This is a nanobody design run against the Roadblock/LAMTOR2 domain-containing protein from a Chloroflexota bacterium.

Target sequence: MAQTIAAQLDKTLNDFERNVPHVQATAVVSTDGLVIASRLPSDVEEDRIGAMGAAILSISTRSGRELERGEMVRVLIEGTEGYILIRSVGEYAILVALVEKEVRLGLLFYEAKKCIQLLREIL

Starting nanobody: QVQLQESGGGLVQAGGSLRLSCKASGIILSKVITTWYRQAPGKERELVALIRIRGITETVDSVKGRFTISRDNVQNTVYLEMNNLKPEDTAVYYCNALVVRTVRHYWGQGTQVTVSS

This is the structural model for those sequences.
């Protein structure tokens, strides 16, 4: 059954959240920093997560290339209260996930790869 | 300046066919997601079919097998071929283009399709 692009993205993010315990927030963001779809708690501002995700990926990609680390695979920001995962979805979009410290990183990375493949097919 | 212009609507008897066109200027339809919607009097606008940037198409169950969405990249036009039309297909049909990078939706003004019994 055909659904809007927004509905298809929301289902994909929902499935990702269900498959990975300790995911607190997810967003699909354009490379311009605008949110395409999100599942955010009320205390997370949509525009901020979009702008921050795009900026971080852009700077990280350039840094990796300039310092000869090759092509960017992911950015993982580790803080005392958890992680931020940022990863490209094709040429035009970015997956941003906020997760708790208790997350199993191997599961997170595995499921994020699957999520990104699905998101690329939708977009 | 982005413009979408729908055409090809009209009055047709049940069982007939029409082909709607959505011609674009100011954007390249092969680089956006294009969706046909329709809105019948007194009803909410509903999705009918979409074509993705990569050309994969989807249609809703109620028109599956009767409606086909396609894209002509040379003419920068997306089509909705409607066959075996029924009175319940009567609606204003709208073309929508979604630019993923900017999250912008562009709409045409719509074209009326009326199917008489």
């Amino acid at each position: 059954m055909a659904q809007t692009i927004a509905a298809q993205l929301d289902k994909t993010l929902n499935d990702f959240e269900r498959n990975v315990p300790h995911v607190q927030a997810t967003a699909v963001v354009s490379t311009d920093g605008l949110v395409i779809a999100s599942r955010l708690p009320s205390d997370v501002e949509e525009d901020r997560i979009g702008a921050m995700g795009a900026a971080i990926l852009s700077i990280s990609t350039r840094s990796g290339r300039e310092l000869e680390r090759g092509e960017m695979v992911r950015v993982l920001i580790e803080g005392t209260e958890g992680y931020i995962l940022i990863r490209s979805v094709g040429e035009y979009a970015i997956l941003v996930a906020l997760v708790e410290k208790e997350v199993r990183l191997g599961l997170l990375f595995y499921e994020a790869k699957k999520c990104i493949q699905l998101l690329r097919e939708i977009l | 300046q982005v413009q979408l212009q729908e055409s090809g609507g009209g009055l047709v008897q049940a069982g007939g066919s029409l082909r709607l066109s959505c011609k674009a200027s100011g954007i390249i339809l092969s680089k956006v997601i294009t969706t046909w919607y329709r809105q019948a009097p007194g009803k909410e606008r509903e999705l009918v079919a979409l074509i993705r940037i990569r050309g994969i198409t989807e249609t809703v169950d109620s028109v599956k097998g009767r409606f086909t969405i396609s894209r002509d990249n040379v003419q920068n036009t997306v089509y909705l071929e409607m066959n075996n039309l029924k009175p319940e297909d009567t609606a204003v049909y709208y073309c929508n283009a979604l630019v993923v990078r900017t999250v912008r939706h562009y709409w045409g003004q719509g074209t009326q399709v009326t199917v008489s019994s």

The structures described here are computed models, and whether each sequence change helped or hurt was judged from a structure prediction model's own scoring of the interface, not from any laboratory measurement.

The first round tried I33V in the binder's CDR1 (residues are numbered straight along each chain). In the starting design, I33 nestled against I5 and L123 of the target, a greasy side chain on a greasy patch. The swap kept the character of the residue and trimmed it by a single carbon. The variant ranked far lower than the starting design, which stayed as the baseline. The model no longer settled on a reliable way for the two proteins to meet, so there were no new contacts to read. Valine is still hydrophobic and only slightly smaller, so the size of the drop is hard to explain from the contacts.

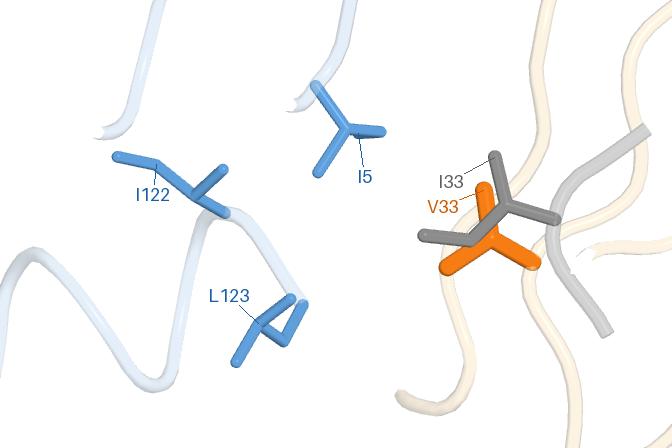
The I33V swap in close-up, with the old side chain in gray, the new one in orange and target residues I5, I122 and L123 in blue. Only one of the repeated predictions is pictured each time, with dashes for its possible hydrogen bonds; the description keeps to bonds found in a majority of the models.

Round two combined three swaps, E58Y + T59V + V103L. In CDR2, E58 rested on the target's A2 and hydrogen-bonded to Q8, while its neighbor T59 only grazed A2. In CDR3, V103 sat against L34 and I36. The triple variant was predicted to bind much worse, and the baseline did not change. Again the model gave no trustworthy placement. Tyrosine is far bulkier than glutamate and lacks its charge, and leucine is larger than valine, so crowding is one possible cause, but the round cannot say which swap did the damage.

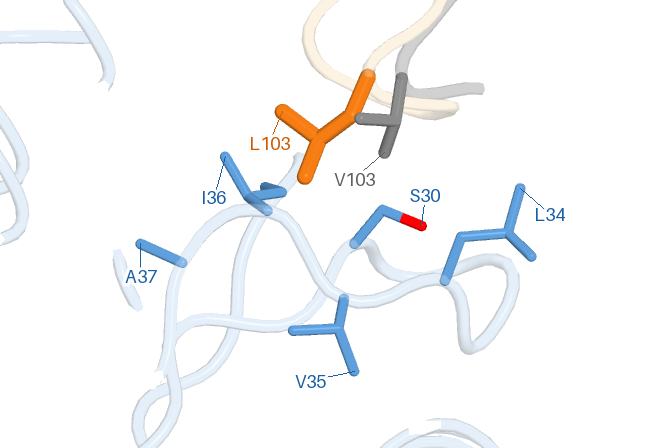
V103L, with the variant laid onto the earlier design's pose, near target residues S30, L34, V35, I36 and A37.

The third round was R52S + E58Q + L98F. R52, in CDR2, was a busy residue: its side chain hydrogen-bonded to Q8 and to the backbone of E121 and I122, and it also lay against I122. E58 had the contacts with A2 and Q8 already described, and L98 in CDR3 pressed on I5. Together the three swaps came out far ahead in the prediction, and all three were carried into the new baseline. S52 made only faint contact with the end of the target chain, from R120 to L123. Q58 moved onto M1, and its side chain hydrogen-bonded to the backbone of E121. F98 covered both I5 and I36. A larger aromatic ring reaching more of the hydrophobic surface probably helped, though the three swaps were not separated here.

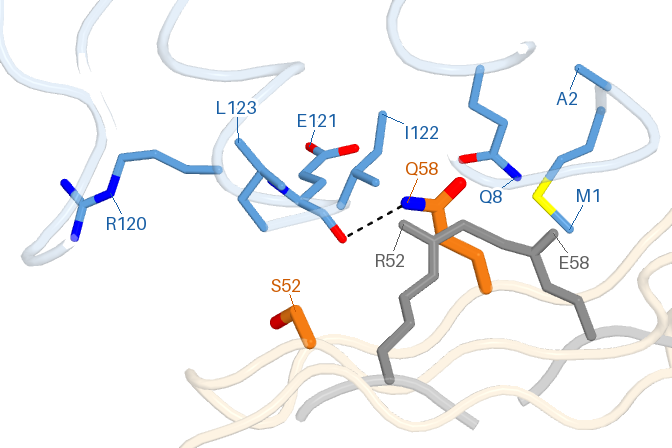
R52S and E58Q beside target residues M1, A2, Q8, R120, E121, I122 and L123.

Next came S30R, in CDR1. S30 of the binder had no steady contact with the target, and the swap replaced a small polar side chain with a long, positively charged one. The variant scored level with the baseline, which was kept. R30 did not find a steady partner on the target either, which fits a position lying outside the interface.

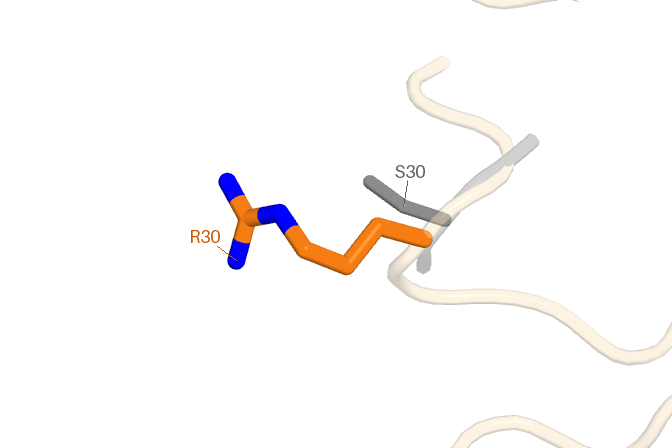
S30R, at a position where no target residue is close enough to be drawn.

The fifth round combined L50G + I53L + V100P. All three positions faced hydrophobic parts of the target: L50 (CDR2) lay on I5 and I122, I53 (CDR2) on Y92 and L123, and V100 (CDR3) on Y92. This variant was expected to reduce affinity severely, and the baseline stood. G50 had no steady contact left, and P100 only brushed S30, I36 and Y92. L53, by contrast, kept both of its neighbors and gained a backbone-to-backbone hydrogen bond with L123. The likeliest reading is that the interface lost greasy surface at 50 and 100, although the shares cannot be divided.

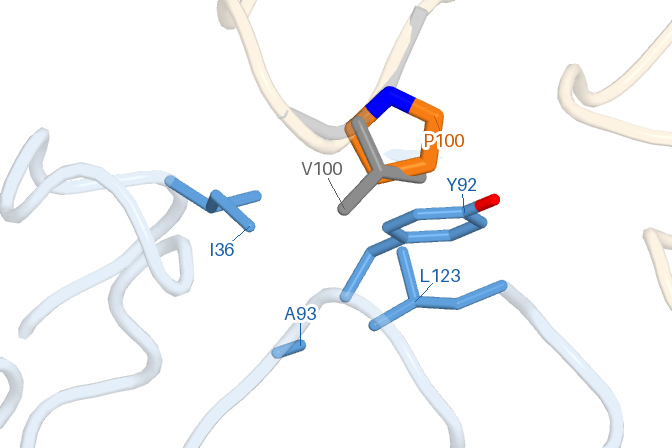
V100P, shown with target residues I36, Y92, A93 and L123.

Round six was R54S + I56V + V100G. R54 in CDR2 lay along the target's R120 despite the matching positive charges, I56 rested on E121, and V100 again touched Y92. The combination ranked far below the baseline and was dropped. The model offered no dependable arrangement of the two chains. Each swap made its side chain smaller, and glycine has none at all, so a general loss of contact surface may be to blame. No single swap can be singled out.

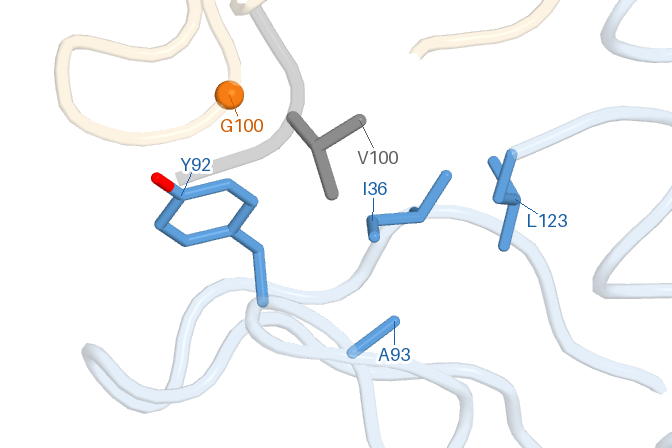
V100G, with the variant laid onto the earlier design's pose, near target residues I36, Y92, A93 and L123.

T59S followed, a modest change in CDR2. T59 was just within reach of the target's M1, and serine keeps the hydroxyl while losing a methyl group. The prediction barely moved, and the baseline kept its threonine. S59 had the same glancing contact with M1. With so little at stake at this position, a small trim would be expected to matter little.

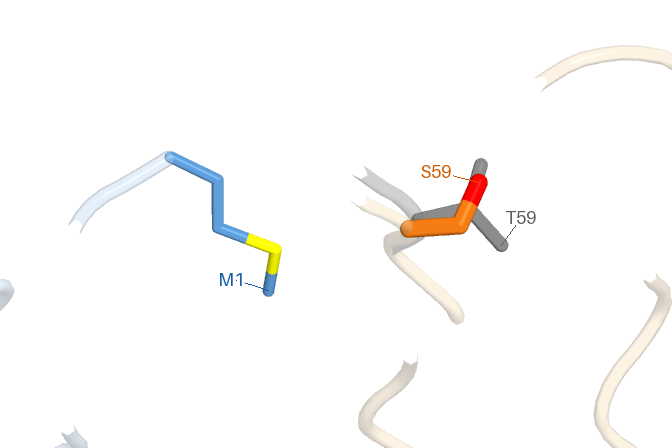
T59S, with target residue M1 nearby.

The eighth round returned to CDR3 with V103T. V103 sat against L34 and I36, two hydrophobic residues of the target. Threonine has nearly the same shape as valine but carries a polar hydroxyl. The variant was predicted to bind worse, and the baseline remained. T103 held on to L34 but lost I36, and a few contacts made by L47 and L50 went as well. A polar group placed against a greasy surface is a plausible reason.

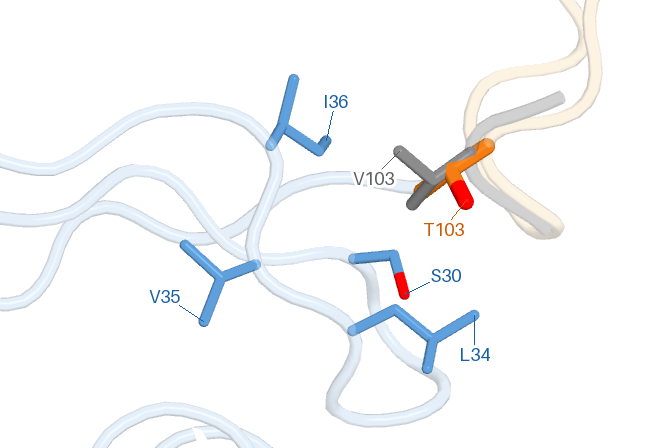
V103T, next to target residues S30, L34, V35 and I36.

Then came R101L, also in CDR3. R101 was well anchored: its side chain formed a salt bridge with the target's D32, its backbone hydrogen-bonded to S30, and it also lay against Y92. Leucine is hydrophobic and uncharged. The variant scored far below the baseline, which went forward unchanged. The model lost its confident placement of the binder. Leucine cannot pair with the negative charge of D32, and that missing partnership is the probable cause.

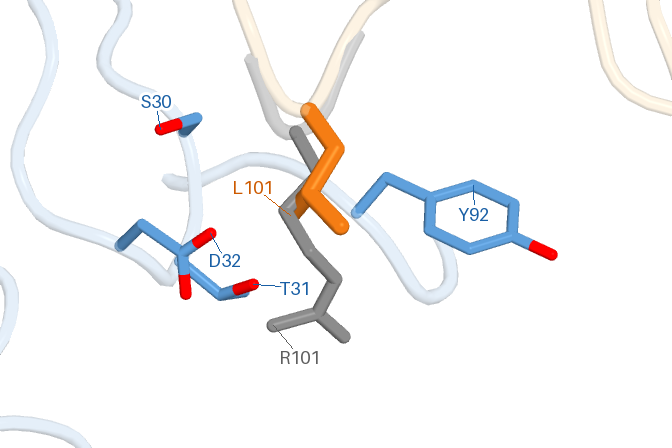
R101L, facing target residues S30, T31, D32 and Y92.

Round ten tested Q58E, which put the original glutamate back at position 58 while leaving S52 and F98 in place. Q58 was touching M1, with its side chain hydrogen-bonded to the backbone of E121. The result was about even with the baseline, and Q58 stayed. E58 shifted onto A2 and gave up the hydrogen bond to E121, while L47 and V100 picked up contacts elsewhere. Gains and losses may have roughly cancelled. The result also suggests that E58Q was not the main source of the large gain in round three.

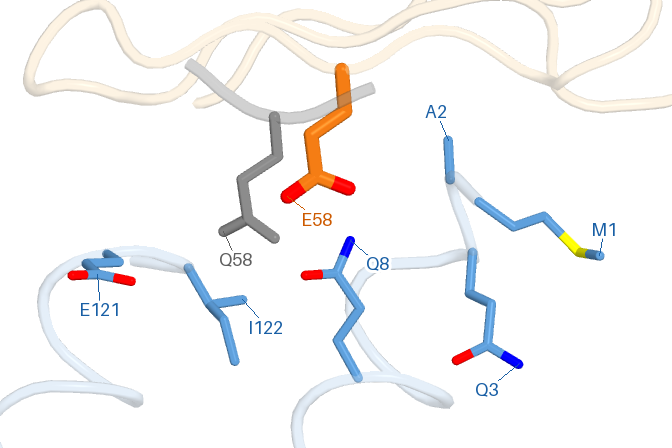
Q58E, among target residues M1, A2, Q3, Q8, E121 and I122.

R101K asked a gentler question of the position that leucine had occupied two rounds earlier. The arginine's salt bridge to D32, backbone hydrogen bond to S30 and contact with Y92 were all in place beforehand. The swap made no real difference to the predicted ranking, and the baseline kept R101. K101 reproduced every one of those contacts. Lysine is also positively charged, so it can answer D32 just as arginine does, which suggests that the charge matters more than the exact side chain.

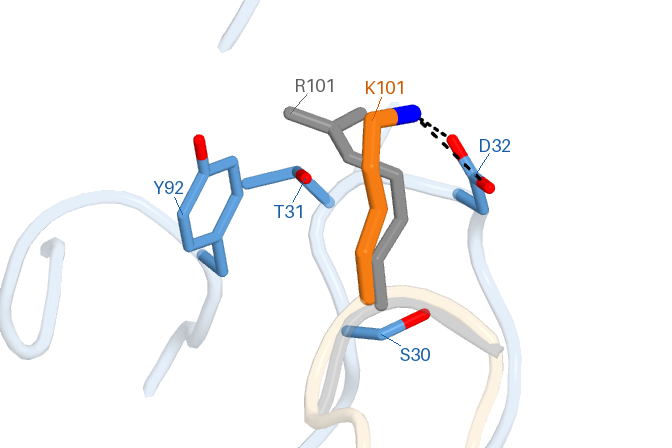
R101K, with target residues S30, T31, D32 and Y92.

The next swap was L29S, in CDR1, where L29 had no steady contact with the target. It exchanged a greasy side chain for a small polar one. The variant was predicted to bind better, and L29S joined the baseline. S29 did not touch the target either, and a couple of contacts made by L47 and L50 were actually lost. Nothing in the contacts accounts for the improvement, so any effect is presumably indirect.

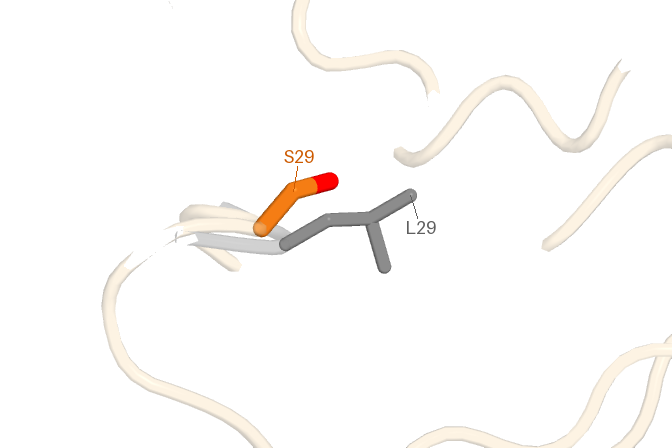
L29S, at a position with no target residue close enough to be drawn.

Round thirteen combined I33R + F98E + R101K. I33 lay on I5 and L123, F98 covered I5 and I36, and R101 had its familiar hold on D32, S30 and Y92. The variant was expected to lose a great deal of affinity, and the baseline stayed put. No reliable pose came back. R101K had been neutral by itself, so suspicion falls on the other two swaps, which would set charged groups against hydrophobic residues. Which of them cost more is unknown.

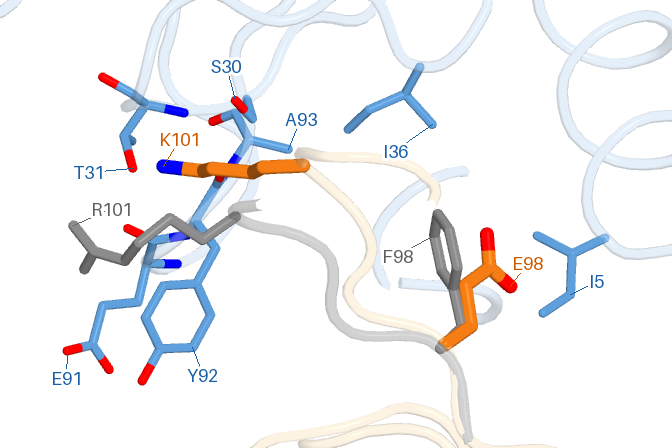
R101K and F98E, with the variant laid onto the earlier design's pose, near target residues I5, S30, T31, I36, E91, Y92 and A93.

F98Y was a much finer test of the same CDR3 position. F98 pressed on I5 and I36, and tyrosine keeps the aromatic ring while adding one hydroxyl. It nonetheless fell far behind the baseline in the prediction, and F98 was retained. Y98 still met I5 but no longer I36, and V103 lost I36 too. The added polar group probably sits poorly in such greasy surroundings.

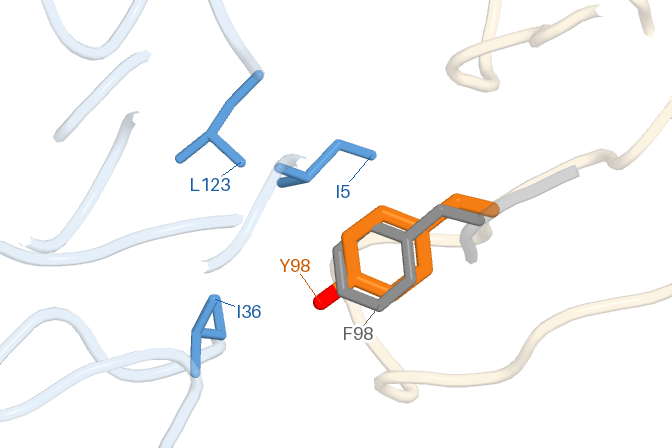
F98Y, with target residues I5, I36 and L123.

H105F came next, near the end of CDR3. H105 only skimmed the target's I5, and the swap traded a polar ring for a hydrophobic one. The variant ranked lower than the baseline, which kept its histidine. F105 had the same slight contact with I5, and a hydrogen bond between Q58 and Q8 disappeared. The direct contacts do not explain the drop.

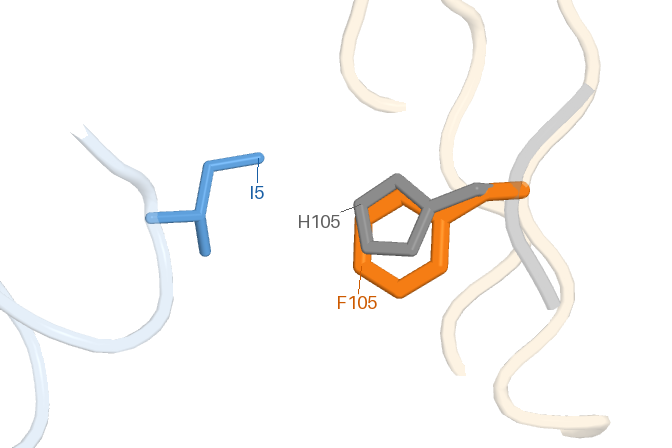
H105F, close to target residue I5.

V103W then put the largest natural side chain where V103 had been sitting against L34 and I36. The prediction was much worse, and the baseline held. The model found no convincing pose. Tryptophan is hydrophobic, as valine is, so greasiness is unlikely to be the trouble; its bulk is the more probable one.

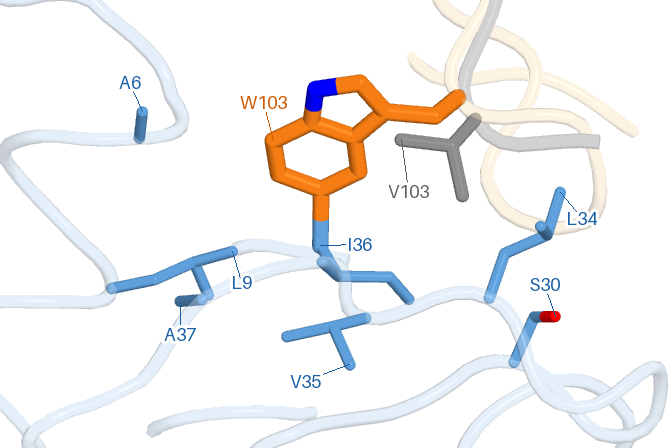
V103W, around target residues A6, L9, S30, L34, V35, I36 and A37.

I33V was then tried again, now on a baseline carrying S29, S52, Q58 and F98. I33 was still resting on I5 and L123. This time the swap was predicted to bind better, and V33 entered the baseline. V33 touched I5, I122 and L123, while F98 and V100 both gained contact with L123. The smaller side chain may let its neighbors settle closer, an arrangement that the starting design, with L98, may not have supported.

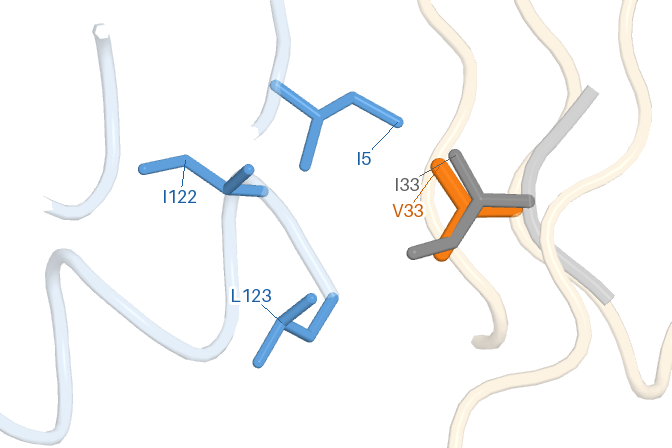
I33V on the later baseline, with target residues I5, I122 and L123.

That variant was the best of the run, carrying I33V, R52S, E58Q, L98F and L29S, and it ranked far above the starting design.

Final nanobody: QVQLQESGGGLVQAGGSLRLSCKASGIISSKVVTTWYRQAPGKERELVALISIRGITQTVDSVKGRFTISRDNVQNTVYLEMNNLKPEDTAVYYCNAFVVRTVRHYWGQGTQVTVSS

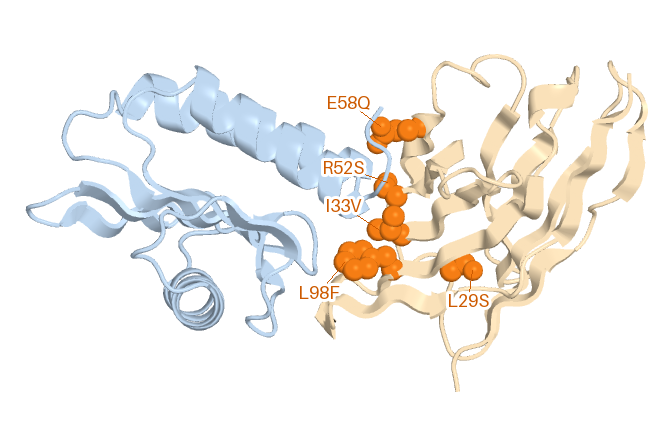
The whole final complex, with the target in pale blue, the binder in pale orange and the side chains that differ from the start as orange spheres.

What the predictions favor for this target is a hydrophobic core with one well-placed positive charge. The core meets I5, I36, I122 and L123. Position 98 appears to want phenylalanine: a hydroxyl on the ring was costly by itself, and glutamate failed as part of a group. Position 33 suits a small aliphatic residue, but valine helped only after other changes had been made, so a rejected swap can deserve a second try. Position 103, against L34 and I36, favors compact, nonpolar valine over polar threonine or bulky tryptophan. L50 and V100 also line this surface, and shrinking or reshaping them is best avoided, although they were tested only in groups.

At position 101, a positive charge facing D32 seems essential, and arginine and lysine served equally well, while leucine did not. Position 52 ended as serine despite the many contacts its arginine had made, a reminder that a longer contact list does not guarantee a better prediction; its own share of that gain remains unproven. Positions 58 and 59 tolerated close relatives, and S30R changed nothing. L29S helped without touching the target, so residues outside the interface can still be worth testing.